The target is a Rap1a immunity protein domain-containing protein from Sphingomonadales.

Target sequence (residues cited without a prefix): MRFVFIGSVLLATTAPAAAAPGDMDVQTFLAKAEKLEKKGALALLSSDLKVLKREAEGAAKTYRTRIVADQEAGRQPHSCPPKGKQAMTSDELLGHLRSYPAAKRPSVSMKTAFADLMQKRFPCS

Starting antibody Fv (heavy chain H: and light chain L:, each numbered sequentially): VH: QITLKESGPTLVKPTQTLTLTCTVSGFLLIKSQRNWIRQPPGKALEWLGVIGYDGERIYNAAFMSRLTITKDNSKNQVVLTMNNMDPVDTATYYCARLKFIRLFKYKMYWGQGTLVTVSS VL: DIQMTQSPSSLSASVGDRVTITCKASQDIFGFLAWYQQKPGKAPKLLIYDVLTRGTGVPDRFSGSGYGTDFTFTISSLQPEDIATYFCQQFFEGNMTFGQGTKLEIK

All structures and binding outcomes here are computational predictions, and none has been measured.

Design 1 makes H:p.Leu103Trp in CDR-H3. The starting antibody has no reliable pose, so the leucine's partners are unknown. The mutant scores below the start, which remains the working design. Its pose is also uncertain, and no contacts explain the drop.

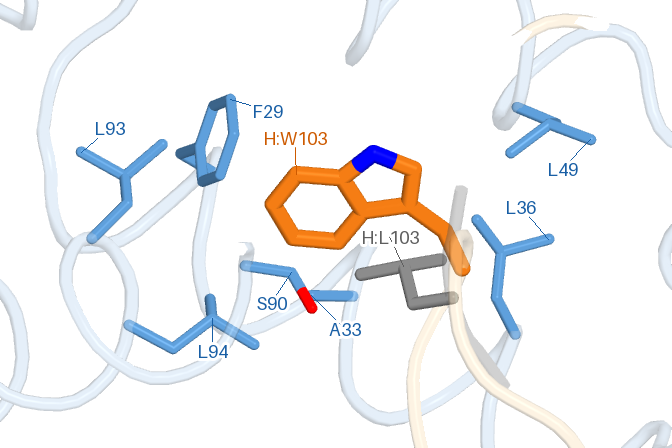
H:p.Leu103Trp, with the old side chain gray, the new one orange, and target residues including Ala33, Leu36 and Leu49 blue. Here and below, any dashes link polar atoms that lie close in one sampled model; the discussion ignores those that don't recur across predictions.

Design 2 combines H:p.Ser32Phe/H:p.Gln33Leu/H:p.Leu103Gln, at CDR-H1 and CDR-H3 positions with no assignable contacts. It scores about level with the start and is not kept. The antibody still has no settled placement.

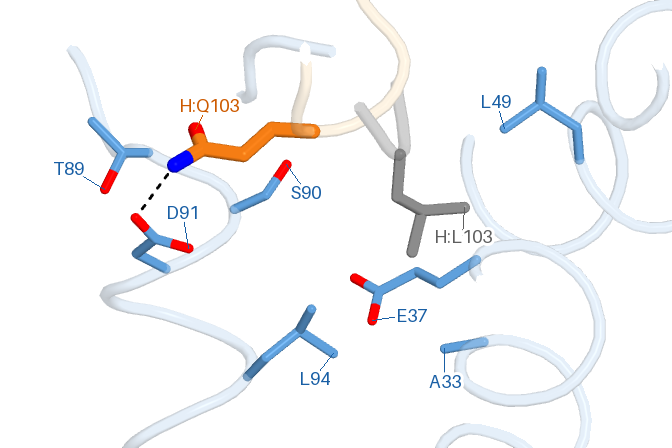
H:p.Leu103Gln beside target Ala33, Glu37 and Ser90.

Design 3, H:p.Lys31Tyr/H:p.Glu56Tyr/H:p.Leu103Tyr, places a tyrosine in each heavy-chain CDR, again replacing residues with unknown partners. It is a poorer predicted binder than the start, with no dependable pose to show why.

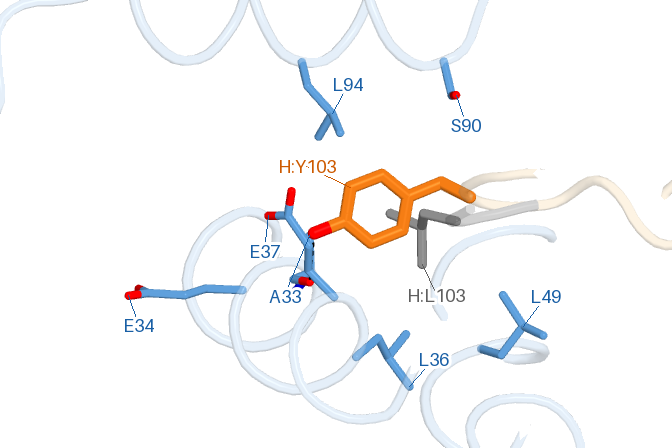
H:p.Leu103Tyr beside target Ala33, Leu36 and Glu37.

Design 4 makes H:p.Arg102Glu/H:p.Tyr106Phe/L:p.Gly31Thr in CDR-H3 and CDR-L1, where the original contacts are likewise undefined. It comes out far ahead in the prediction and becomes the working design. A clear pose emerges, with H:Phe106 against Ala41, Leu44 and Leu49, a nonpolar patch that plausibly suits a ring without a hydroxyl. H:Glu102 rests on Thr89 and hydrogen-bonds to the side chain and backbone of Ser90, despite the nearby negative charge of Asp91. L:Thr31 only grazes Ile6 and Glu57. No single mutation can take the credit.

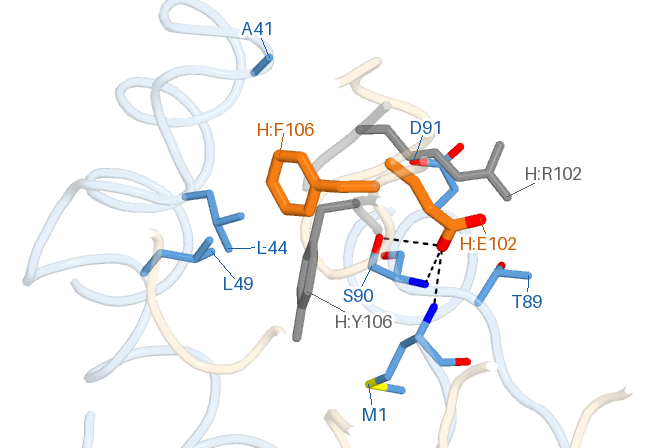
H:p.Arg102Glu/H:p.Tyr106Phe with target Ala41, Leu44, Leu49, Ser90 and Asp91.

Design 5 is H:p.Leu103His/L:p.Phe32Ile/L:p.Phe91Tyr. H:Leu103 nestles among the helical residues Ala33, Leu36 and Leu49, and its backbone hydrogen-bonds to Ser90. L:Phe32 leans on Lys53, which also bonds to the backbone of L:Phe91 in CDR-L3. The design is predicted to bind far worse than design 4. The pose becomes unreliable, possibly because histidine is too polar for the pocket, though the other mutations may contribute.

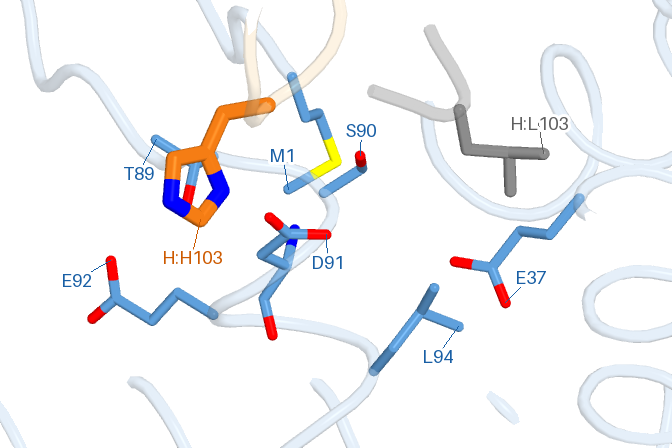
H:p.Leu103His, overlaid on the earlier pose, near target Glu37, Ser90 and Leu94.

Design 6 tests L:p.Phe92His alone. This CDR-L3 phenylalanine lies along Lys50, Lys53 and Arg54, with a backbone hydrogen bond to Lys53. The result falls far below the working design and has no trustworthy pose. Histidine may be a poor partner for this basic helix face, which need not mean that phenylalanine is required.

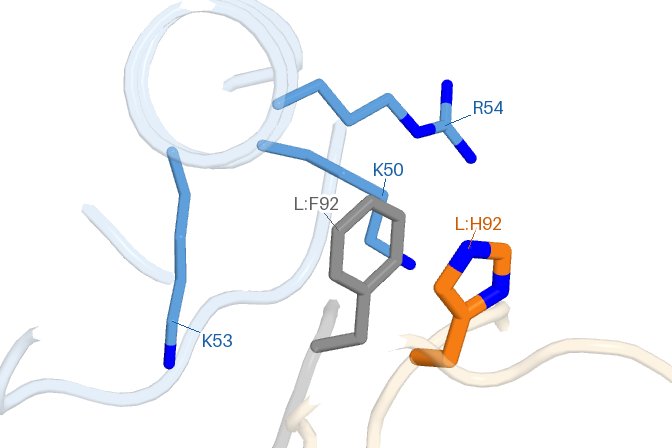
L:p.Phe92His beside target Lys50, Lys53 and Arg54.

Design 7, H:p.Leu103Val, shortens the side chain that meets Ala33, Leu36 and Leu49. It is a far poorer predicted binder. Valine merely brushes Leu49 and Ser90, so this isolated change suggests that the pocket needs leucine's reach and shape as well as a nonpolar surface.

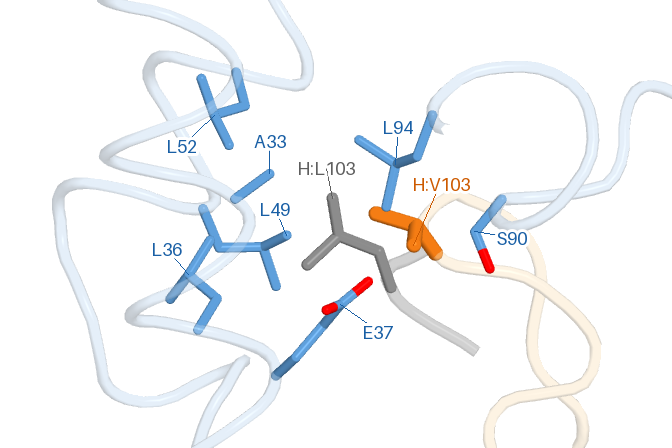
H:p.Leu103Val with target Ala33, Leu36, Leu49 and Ser90.

Design 8 makes H:p.Leu103Trp/L:p.Phe30Arg/L:p.Phe32Glu. Besides the pocket leucine, it replaces two CDR-L1 rings, L:Phe30 on Arg54 and Glu57 and L:Phe32 on Lys53. It comes out far behind in the prediction, without a defined pose. Tryptophan may be too bulky, but its effect cannot be separated from that of swapping two rings for charges.

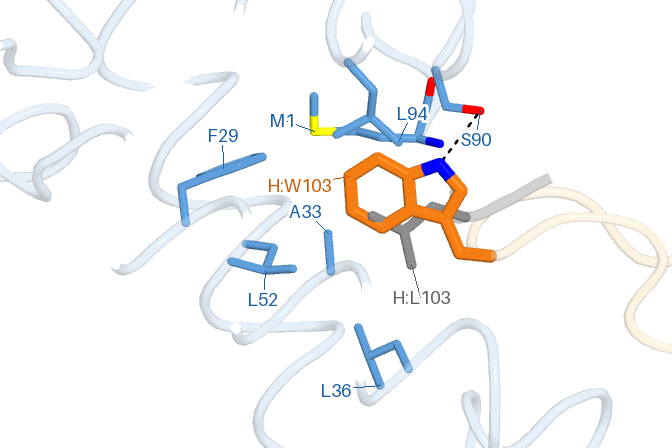
H:p.Leu103Trp with target Phe29, Ala33, Leu36 and Leu52.

Design 9 introduces H:p.Gln33Ala in CDR-H1, where glutamine touches Ala41 and Leu42 and hydrogen-bonds to the Ala41 backbone. It scores above design 4 and becomes the working design. Alanine makes little contact itself, but H:Lys31 gains a backbone-to-backbone hydrogen bond with Ala41, H:Glu102 meets Asp91, and H:Leu103 reaches Leu94. Some contacts go, including the L:Phe91 bond to Lys53. The smaller side chain probably lets the loop settle closer.

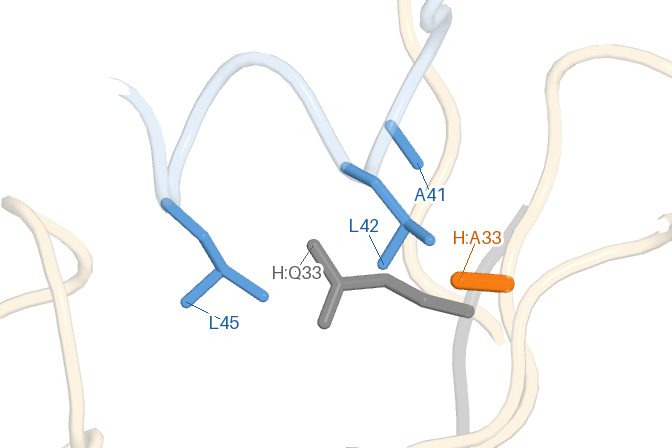
H:p.Gln33Ala beside target Ala41, Leu42 and Leu45.

Design 10 is H:p.Glu102Leu/H:p.Phe106Tyr/L:p.Glu93Gln. H:Glu102 hydrogen-bonds to Ser90 and the Asp91 backbone, H:Phe106 covers Ala41, Leu44 and Leu49, and L:Glu93 forms a salt bridge with Lys50. The design is predicted to bind far worse than design 9 and cannot be placed reliably. Losing the glutamate's hydrogen bonds and returning a hydroxyl to the nonpolar patch are both plausible causes.

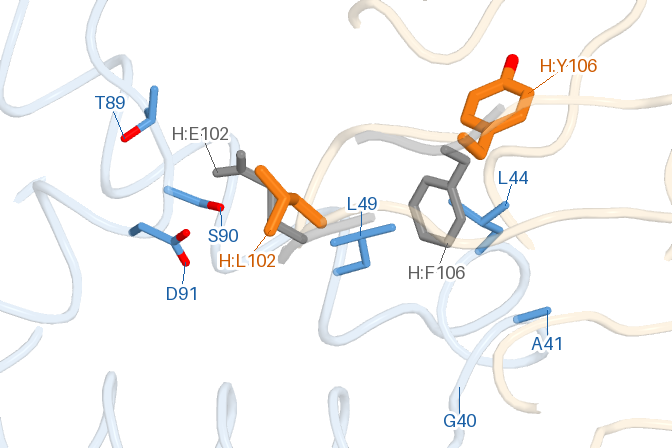
H:p.Glu102Leu/H:p.Phe106Tyr with target Ala41, Leu44, Leu49 and Ser90.

Design 11 combines H:p.Glu56Leu/L:p.Phe32Val/L:p.Phe91Tyr. H:Glu56 in CDR-H2 rests on Leu42, L:Phe32 now on Leu44 and Leu49, and L:Phe91 on Leu44. It scores below the working design. The new leucine and tyrosine keep those partners, but valine scarcely reaches Leu44, and H:Glu102 no longer presses against Asp91. Thinner coverage of the target's leucines may account for the loss.

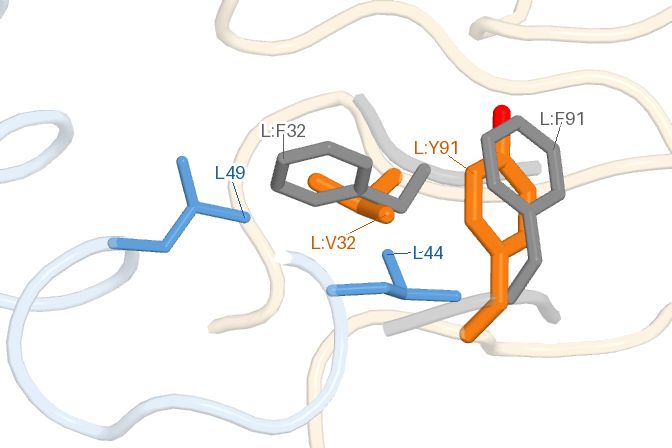
L:p.Phe32Val/L:p.Phe91Tyr beside target Leu44 and Leu49.

Design 12 makes L:p.Asp28Tyr/L:p.Phe92Gly/L:p.Met96Phe. L:Asp28 grazes Arg54, L:Phe92 lies against Lys50, and L:Met96 has no consistent partner. This is a better predicted binder than design 9 and becomes the working design. L:Tyr28 hydrogen-bonds to Glu57, L:Phe96 covers Leu44 and Leu45, and L:Gly92 only skims Lys50. H:Glu56 gains a salt bridge with Lys39, while L:Glu93 loses its bridge with Lys50. Added nonpolar packing may outweigh the lost ring, although no mutation is isolated.

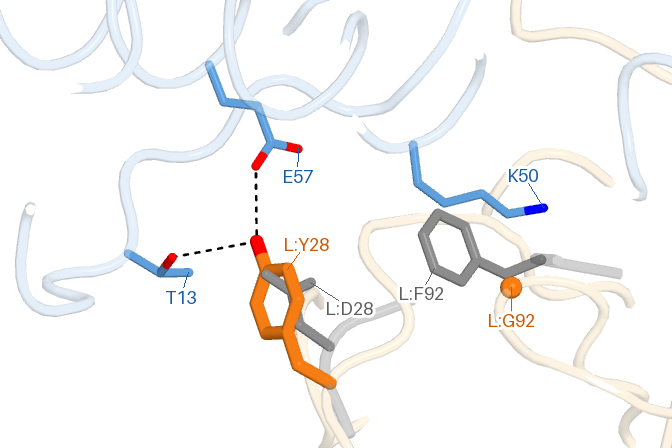
L:p.Asp28Tyr/L:p.Phe92Gly near target Lys50 and Glu57, with the old binder overlaid on the new pose.

Design 13 is H:p.Glu56Ile/H:p.Phe104Ser/L:p.Phe91Val. H:Glu56 pairs with Lys39 and touches Leu42, H:Phe104 sits on Leu49, Leu52 and Lys53, and L:Phe91 meets Leu44. It comes out far behind design 12 in the prediction. No dependable pose remains, perhaps because two rings and a salt bridge disappear together.

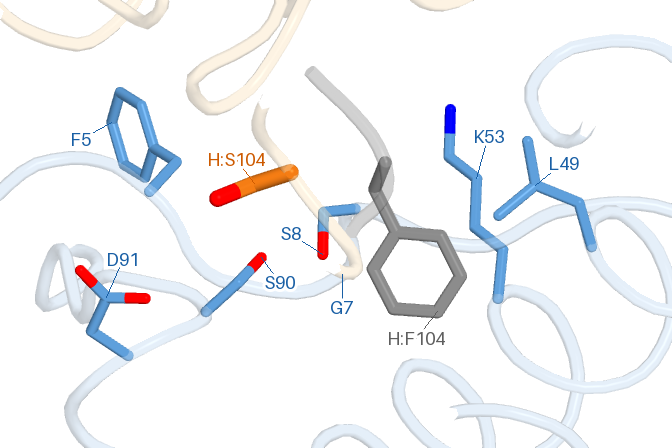
H:p.Phe104Ser with target Leu49, Lys53 and Ser90.

Design 14, H:p.Glu102Arg/L:p.Tyr28Asp/L:p.Phe30Ser, replaces the hydrogen-bond partners of Ser90 and Glu57 and the ring lying along Lys50, Lys53 and Arg54. It is predicted to bind worse. H:Arg102 touches Thr89 and Asp91 without bonding to Ser90, and L:Ser30 makes only glancing contact. L:Asp28 gains a salt bridge with Arg54, and L:Glu93 regains one with Lys50. Better charge matching apparently does not repay the lost hydrogen bonds and packing.

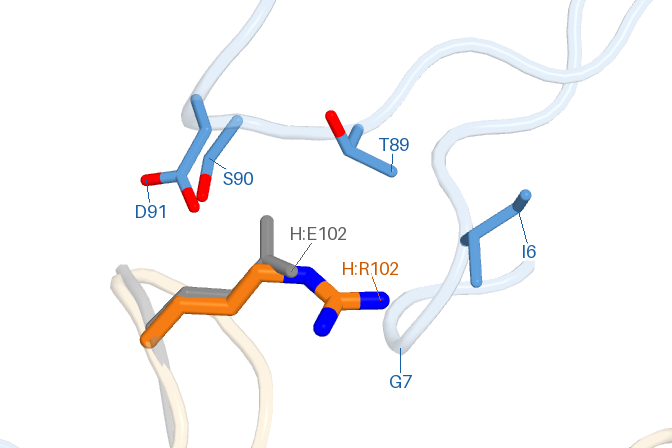
H:p.Glu102Arg beside target Thr89, Ser90 and Asp91.

Design 15 tests L:p.Leu52Ser in CDR-L2, where leucine touches the loop residue Val9. The prediction is essentially unchanged, and the working design keeps its leucine. Serine finds no regular partner, and L:Phe32 loses touch with Lys53, suggesting that both contacts are dispensable.

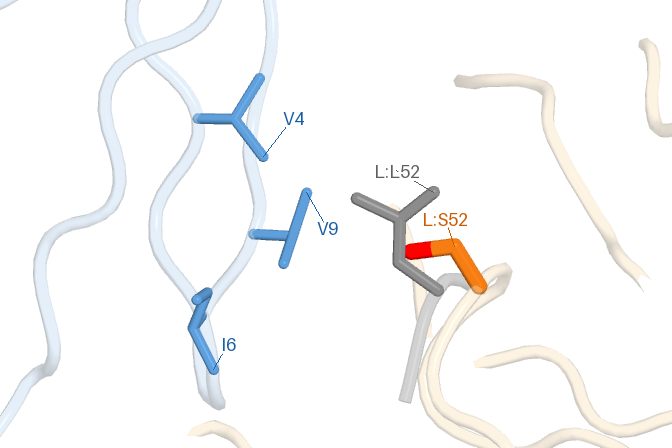
L:p.Leu52Ser with target Val4, Ile6 and Val9.

Design 16 combines L:p.Phe30Arg/L:p.Phe91Tyr/L:p.Gly94Asp. L:Phe30 lines the basic helix face, L:Phe91 meets Leu44, and L:Gly94 brushes Leu45. It scores far below the working design. L:Arg30 touches Arg54 and forms a salt bridge with Glu57, and the other two positions keep their partners. However, L:Phe32 leaves Leu44 and Leu49, and H:Lys31 loses its backbone bond to Ala41. The interface seems to shift at the expense of central contacts.

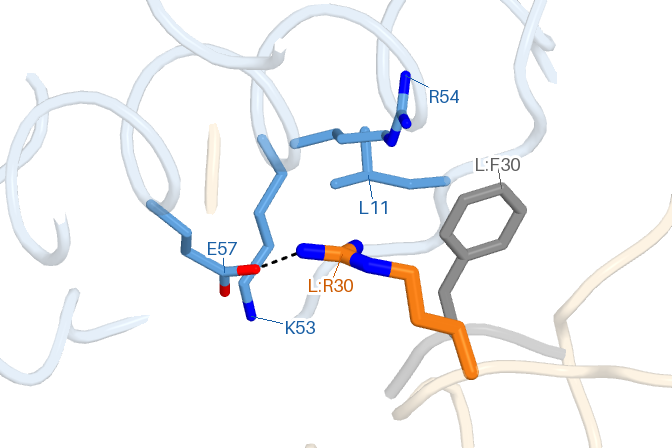
L:p.Phe30Arg near target Lys53, Arg54 and Glu57, with the old binder overlaid on the new pose.

Design 17 makes H:p.Glu56Gln/H:p.Leu98Val/H:p.Glu102Asp. H:Glu56 pairs with Lys39, H:Leu98 in CDR-H3 touches Ala41 and Leu44, and H:Glu102 bonds to Ser90. It is a far poorer predicted binder. Glutamine keeps Leu42 but forfeits the salt bridge, valine misses Ala41, and aspartate bonds to the Ser90 side chain but not its backbone. The H:Lys31 bond to Ala41 and the L:Phe32 contact with Leu44 also vanish. Small losses of reach and charge probably add up.

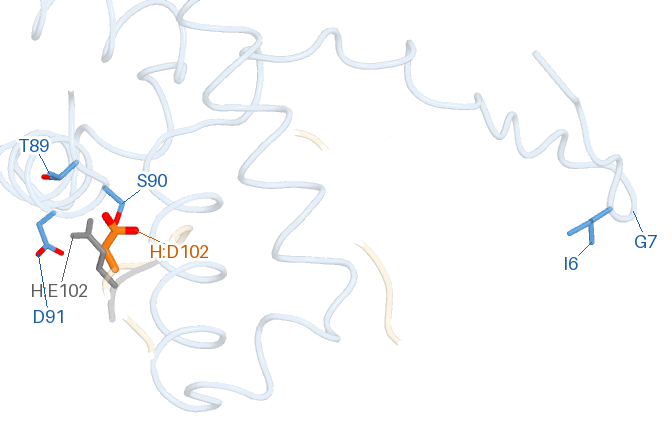
H:p.Glu102Asp beside target Thr89, Ser90 and Asp91.

Design 12 is the best overall, with a confidently modelled interface and far better predicted binding than the start. It carries H:p.Gln33Ala/H:p.Arg102Glu/H:p.Tyr106Phe and L:p.Asp28Tyr/L:p.Gly31Thr/L:p.Phe92Gly/L:p.Met96Phe.

Final sequence: VH: QITLKESGPTLVKPTQTLTLTCTVSGFLLIKSARNWIRQPPGKALEWLGVIGYDGERIYNAAFMSRLTITKDNSKNQVVLTMNNMDPVDTATYYCARLKFIELFKFKMYWGQGTLVTVSS VL: DIQMTQSPSSLSASVGDRVTITCKASQYIFTFLAWYQQKPGKAPKLLIYDVLTRGTGVPDRFSGSGYGTDFTFTISSLQPEDIATYFCQQFGEGNFTFGQGTKLEIK

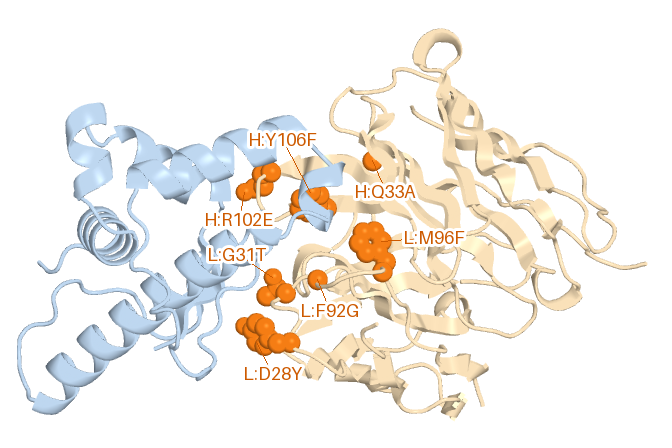
The whole final complex, with the target pale blue, the binder pale orange and side chains that differ from the start as orange spheres.

The predictions favor a binder that covers the target's nonpolar helical surface from Ala41 to Leu52, using H:Leu98 and phenylalanines at H:104, H:106, L:32, L:91 and L:96. The clearest single-mutation evidence supports leucine at H:103, reaching among Ala33, Leu36, Leu49 and Leu94, and a small residue at H:33, which appears to let the H:Lys31 backbone bond to Ala41. Around this core, combined mutations point to glutamate at H:102 for Ser90, glutamate at H:56 for Lys39, tyrosine at L:28 for Glu57, and phenylalanine at L:30 along the basic helix face.

The predictions disfavor shortening core side chains or making them polar, placing histidine at L:92, and trading aromatic packing for extra salt bridges. They tolerate serine at L:52 and, alongside its companion mutations, glycine at L:92.